Minibinder replacements against a Streptomyces glyoxalase

A leucine on a β-strand lies at the center of the binding site on this glyoxalase from an unclassified Streptomyces, with proline-containing loops nearby. The target sequence may be just one domain of the protein, and the binder has 72 residues. Every structure here, like every gain, loss or tie, is estimated by computation rather than measured.

Target: MFVTLDDIRLTAPAGCGATLRTFYAELLGMREVTGPPVLAVRGGCWLTGEHGSAQLHLGIETPGPGTRTHPALRVRDIDALADRLRSHRAPVVWDDKHPGERRFYSLDPAGNRLEFLTPTD

Starting binder: GEMIPPRSEAEARRALEEFRAERVEAYSWGINLVMEAVRGRDSITLVIIYPTEAEAERGAREMQAYVRRRAQ

At the outset, binder Met3, Trp29, Asn32 and Val47 surround that leucine, target Leu107. Each candidate is made from the working design, the best so far, and compared with it.

Candidate 1. E2Y, E36D and I49V are strongly disfavored by the calculation. In the starting design, binder Glu2 grazes target Val93, Glu36 forms a salt bridge with target Arg86, and Ile49 rests on target Gly111. The candidate has no reliable pose, so the loss cannot be traced to any one contact.

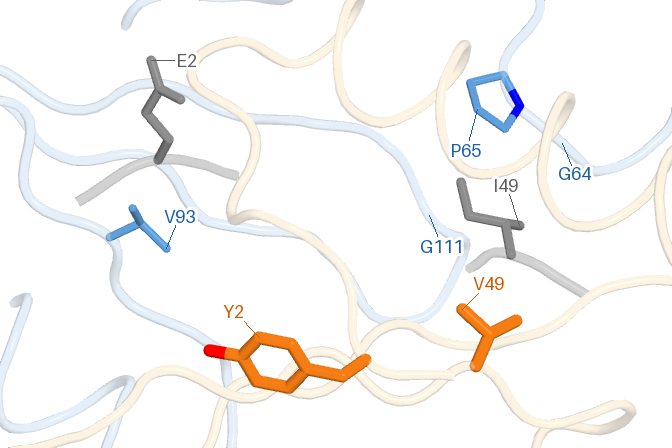
E2Y and I49V overlaid on the earlier pose near target Pro65, Val93 and Gly111, with old side chains gray, new ones orange and target residues blue. The close-ups each come from a single predicted structure, whose polar contacts are dashed; the discussion ignores those that don't recur across predictions.

Candidate 2. With G1Y, Y27L and N32V, the binder is far inferior by the score. Its Gly1 had brushed target Val93 and Trp94, Tyr27 had leaned on target Arg89, and Asn32 had hydrogen-bonded to the backbone of target Asp108. Valine has no polar side chain for such bonding, but the new placement is too uncertain to confirm a cause.

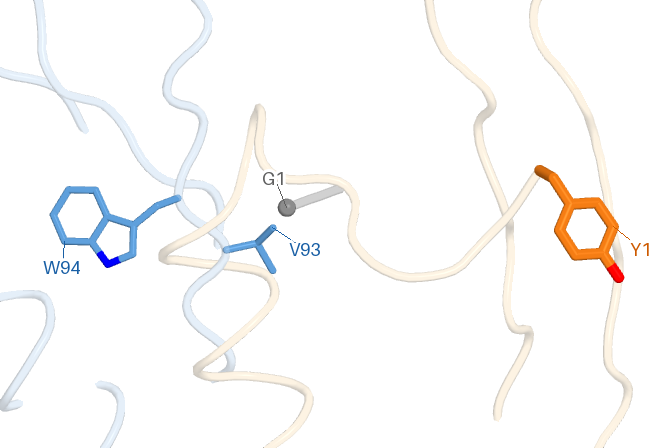
G1Y overlaid on the earlier pose beside target Val93 and Trp94.

Candidate 3. The calculation disfavors I31F, N32W and E36N. Binder Phe31 adds target Cys16, and Trp32 adds target Pro109 and Gly111. However, Asn36 loses the salt bridge to target Arg86, and binder Trp29 loses its hydrogen bond to the backbone of target Leu107. The added bulk may disturb how Trp29 sits.

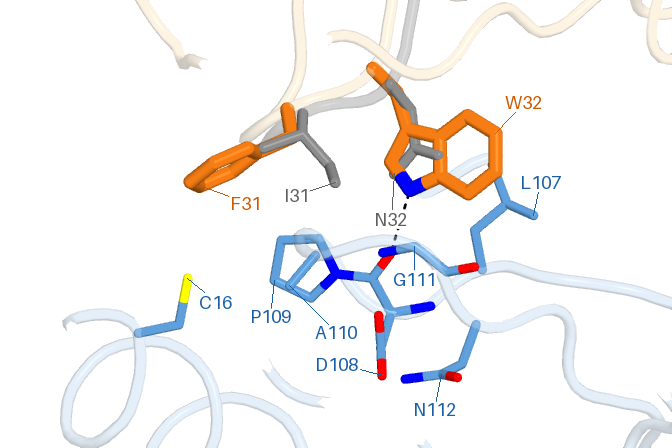
N32W and I31F with target Cys16 and the stretch from Leu107 to Asn112.

Candidate 4. W29Y, I31W and I49V are superior by the score and enter the working design. Binder Tyr29 gives up target Phe23 but still lies against Arg89 to Pro91 and Leu107 to Pro109, keeping the hydrogen bond to the Leu107 backbone. Binder Trp31 reaches target Pro13, Val49 adds target Pro63, and Tyr27 gains a hydrogen bond to the target's Arg89 backbone. Aromatic faces suit proline rings, which may help, though the three replacements share the credit.

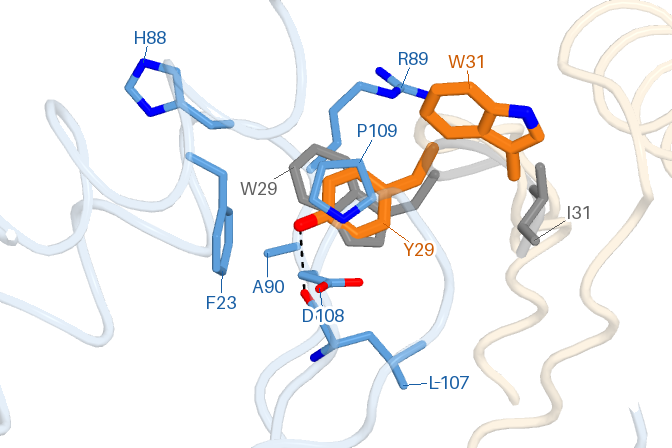
W29Y and I31W with target Phe23, Arg89, Leu107 and Pro109.

Candidate 5. M3L and Y29F come out about level by the score and are not kept. Binder Leu3 retains only target Val93 and Leu107 from methionine's broader footprint. Binder Phe29 lacks the hydroxyl and loses the hydrogen bond to target Leu107, but picks up target Phe23. The ring seems to matter more than the bond.

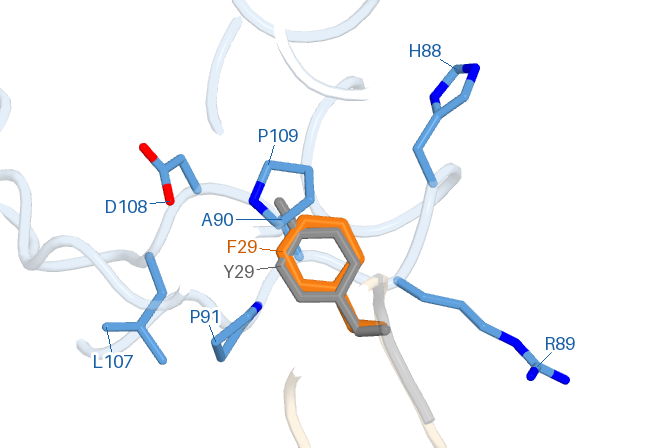
Y29F among target Arg89, Pro91, Leu107 and Pro109.

Candidate 6. Y29M with P51W is heavily disfavored by the calculation. Binder Met29 holds target Ala90, Asp108 and Pro109 but loses Arg89, Pro91 and Leu107, including the hydrogen bond. Binder Trp51 meets target Thr62 and Pro63, where proline had only brushed Pro63. A flexible chain probably bridges the two sides of this pocket less well than a flat ring.

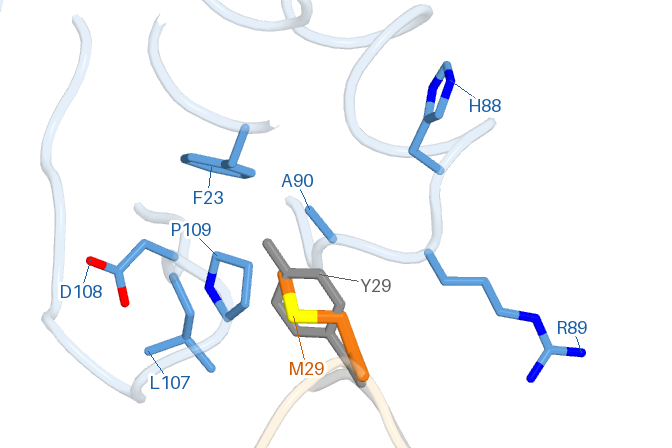
Y29M with target Phe23, Ala90, Asp108 and Pro109.

Candidate 7. S28G, Y29S and N32H prove far inferior by the score, and no trustworthy pose emerges. Binder Ser28 had only skimmed target Arg89, but Tyr29 had filled the pocket and Asn32 had hydrogen-bonded to the backbone of target Asp108 and Pro109. Serine likely leaves that pocket empty, while glycine may loosen the binder's strand.

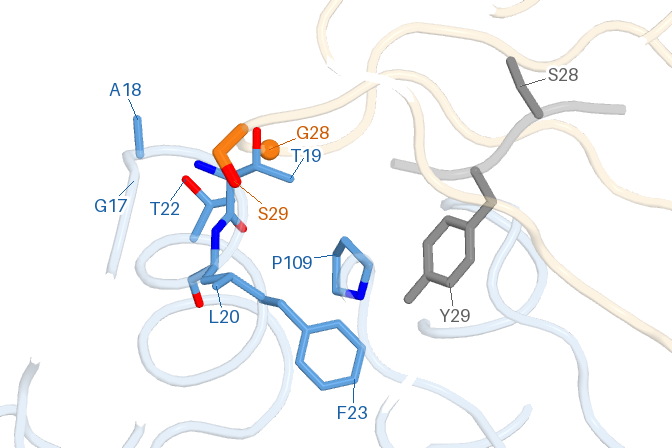
Y29S and S28G overlaid on the earlier pose near target Thr19, Phe23 and Pro109.

Candidate 8. M3Y and V34A are disfavored by the calculation. Binder Tyr3 makes a backbone hydrogen bond to target Tyr105 but gives up methionine's contacts with target Pro91 and Ser106. Binder Ala34 hardly reaches Pro91, which valine had covered. Stripping nonpolar cover from this proline on two sides is a plausible cost.

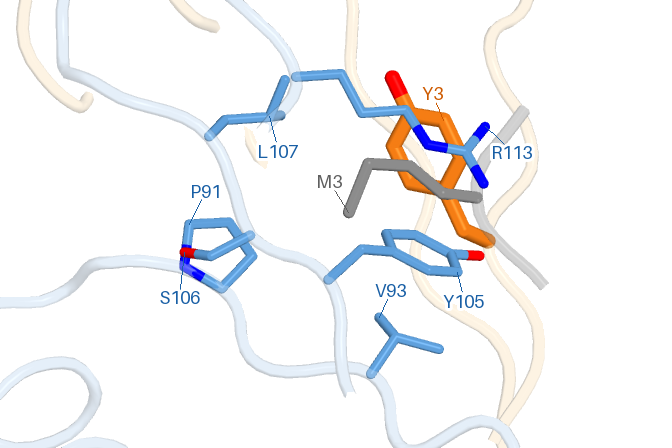
M3Y with target Pro91, Val93, Tyr105 and Leu107.

Candidate 9. For Y27E and N32R, the result is much inferior by the score. Binder Glu27 still touches target Arg89, but the hydrogen bond to its backbone now comes from binder Arg32, which drops asparagine's bond to target Asp108. Binder Tyr29 loses target Ala90, Pro91 and its bond to Leu107. The long arginine may be pushing the ring out of place.

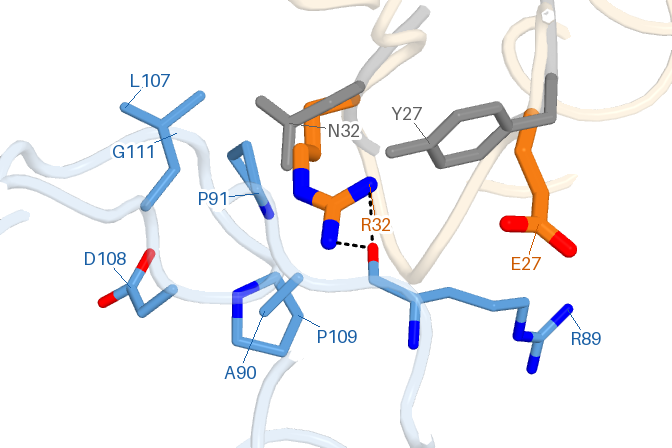
N32R and Y27E with target Arg89, Pro91, Asp108 and Pro109.

Candidate 10. M3H and E53L make little difference to the calculation, and the working design stands. Binder His3 trades methionine's packing across the target strand for a hydrogen bond to target Arg113, which may compensate. Binder Glu53 had only grazed target Thr19, and leucine there finds no lasting partner.

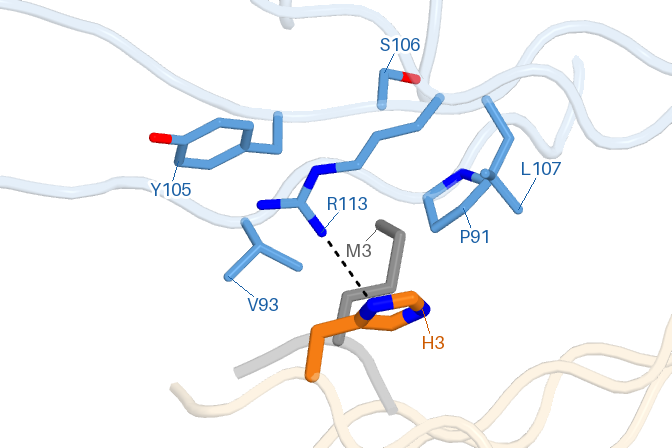
M3H with target Val93, Tyr105, Leu107 and Arg113.

Candidate 11. The calculation favors E36Y and V47T, and both are carried forward. Binder Tyr36 abandons the salt bridge to target Arg86 without a steady substitute, while Thr47, shaped much like valine, stays on target Leu107. Elsewhere, binder Met3 gains packing and a backbone hydrogen bond with target Arg113, and Pro5 settles on target Gly66. The benefit may be indirect, arising from a better-seated N-terminal segment.

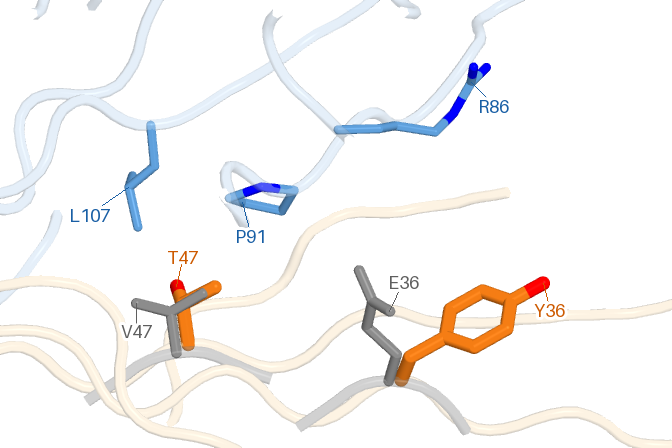
V47T and E36Y with target Arg86, Pro91 and Leu107.

Candidate 12. Y36E, P51K and E57M are inferior by the score. Binder Glu36 restores the salt bridge to target Arg86, Lys51 loses proline's faint touch on target Thr62, and position 57 stays out of steady contact. Meanwhile, binder Met3 loses target Pro91 and its bond to Arg113, and Pro5 leaves target Gly66. Those N-terminal contacts appear to count for more than the salt bridge.

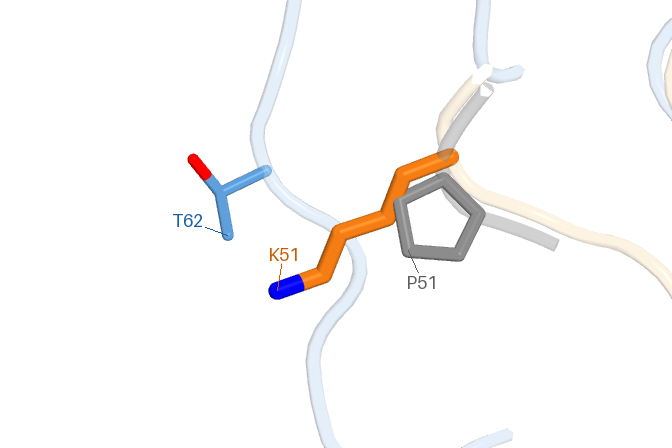
P51K beside target Thr62.

Candidate 13. R39S, E53P and A60L are favored by the calculation and join the working design. None of these binder positions holds a steady target contact before or after. The only addition is binder Pro5 against target Thr67, so the contacts do little to explain the gain.

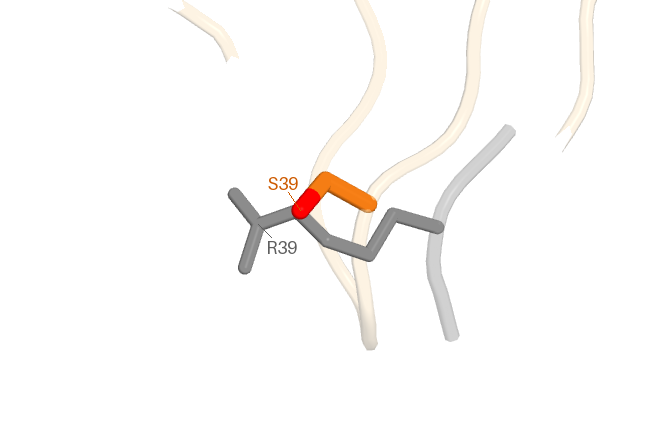
R39S, with no target residue close enough to be drawn.

Candidate 14. Y29L and Y50F leave the binder far inferior by the score. Its Leu29 keeps only target Arg89 and Ala90, losing Pro91 and the whole stretch from Leu107 to Pro109, and binder Val34 also slips off Pro91. Binder Phe50 skims target Pro63 just as tyrosine did, which points to the missing ring at position 29 as the likelier cause.

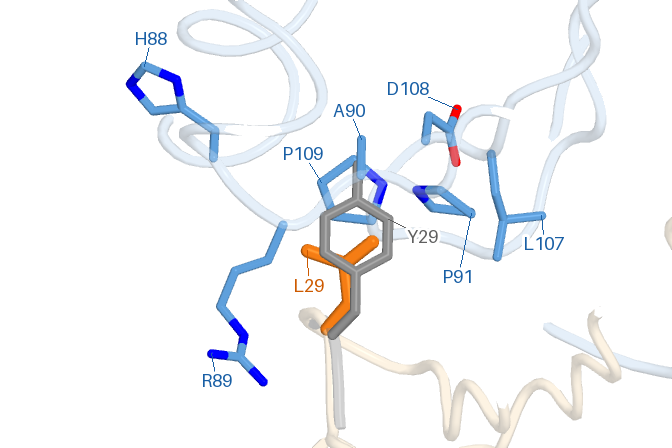
Y29L with target Arg89, Ala90, Leu107 and Pro109.

Candidate 15. I4L, Y29Q and N32R are sharply disfavored by the calculation, with no dependable placement on the target. Binder Ile4 had only brushed target Arg68. Losing the pocket-filling ring of binder Tyr29, along with the compact amide of Asn32 beside target Asp108 and Pro109, probably matters more.

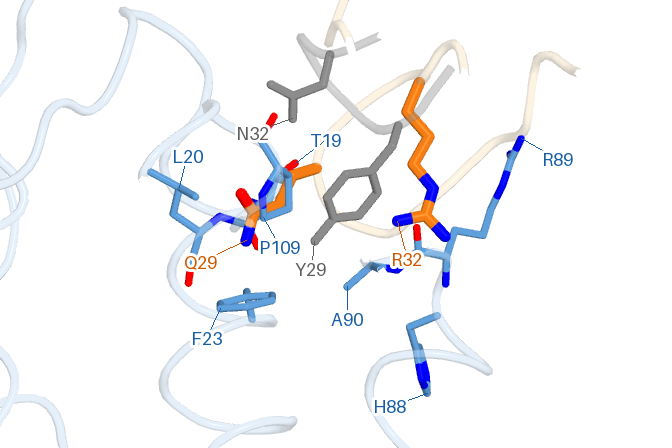
Y29Q and N32R overlaid on the earlier pose near target Phe23, Arg89 and Pro109.

Candidate 16. By the score, M3W, I4N and T47S are inferior. Binder Trp3 adds target Pro91 and Leu107 but loses methionine's hold on target Arg113. Binder Asn4 leaves target Arg68, and Ser47, a methyl short of threonine, scarcely reaches Leu107. Binder Glu2 also loses a salt bridge to Arg68, and Pro5 lifts off target Gly66 and Thr67, suggesting a displaced N-terminal segment.

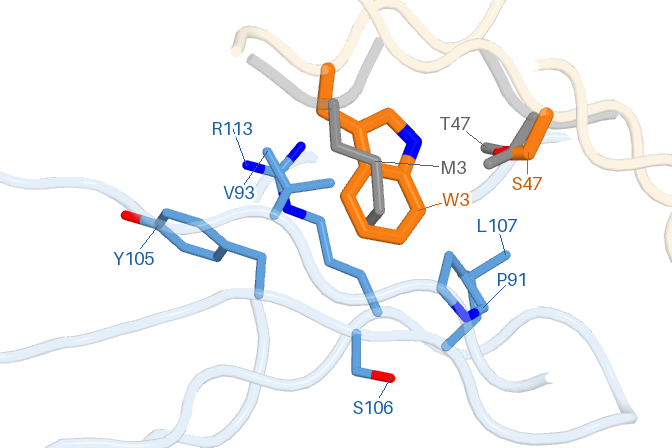
M3W and T47S with target Pro91, Val93, Leu107 and Arg113.

The best design overall is candidate 13, carrying W29Y, I31W, E36Y, R39S, V47T, I49V, E53P and A60L. It is far superior to the start by the score, and its interface is predicted with confidence.

Final binder: GEMIPPRSEAEARRALEEFRAERVEAYSYGWNLVMYAVSGRDSITLTIVYPTPAEAERGLREMQAYVRRRAQ

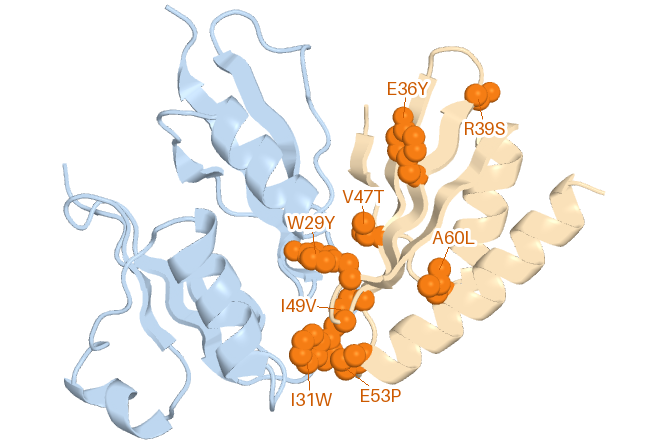
The whole final complex, with the target pale blue, the binder pale orange and the side chains that differ from the start as orange spheres.

The predictions favor, above all, an aromatic ring at binder position 29, between target Arg89 to Pro91 and Leu107 to Pro109. Tyrosine and phenylalanine both serve, whereas every candidate with methionine, leucine, serine or glutamine there falls far behind. Beside it, they favor binder Asn32 bonding to the target's Asp108 and Pro109 backbone, Tyr27 on target Arg89, and Trp31 spread over target Pro13, Cys16, Thr19 and Ala110.

Around this core, the favored side chains are modest in size: binder Val34 on target Pro91, Thr45 on target Val93, Thr47 on target Leu107 and Val49 on target Pro63, Pro65 and Gly111. At the binder's N-terminus, Met3 spans target Val93, Tyr105 and Arg113, though leucine and histidine appear tolerated, while Glu2 and Pro5 engage the target loop around Arg68. The salt bridge to target Arg86 looks dispensable.

The predictions argue against removing the ring at binder position 29, replacing Asn32, shrinking positions 34 or 47, or putting tyrosine or tryptophan at position 3. Each of these preferences is inferred from replacements made in combination.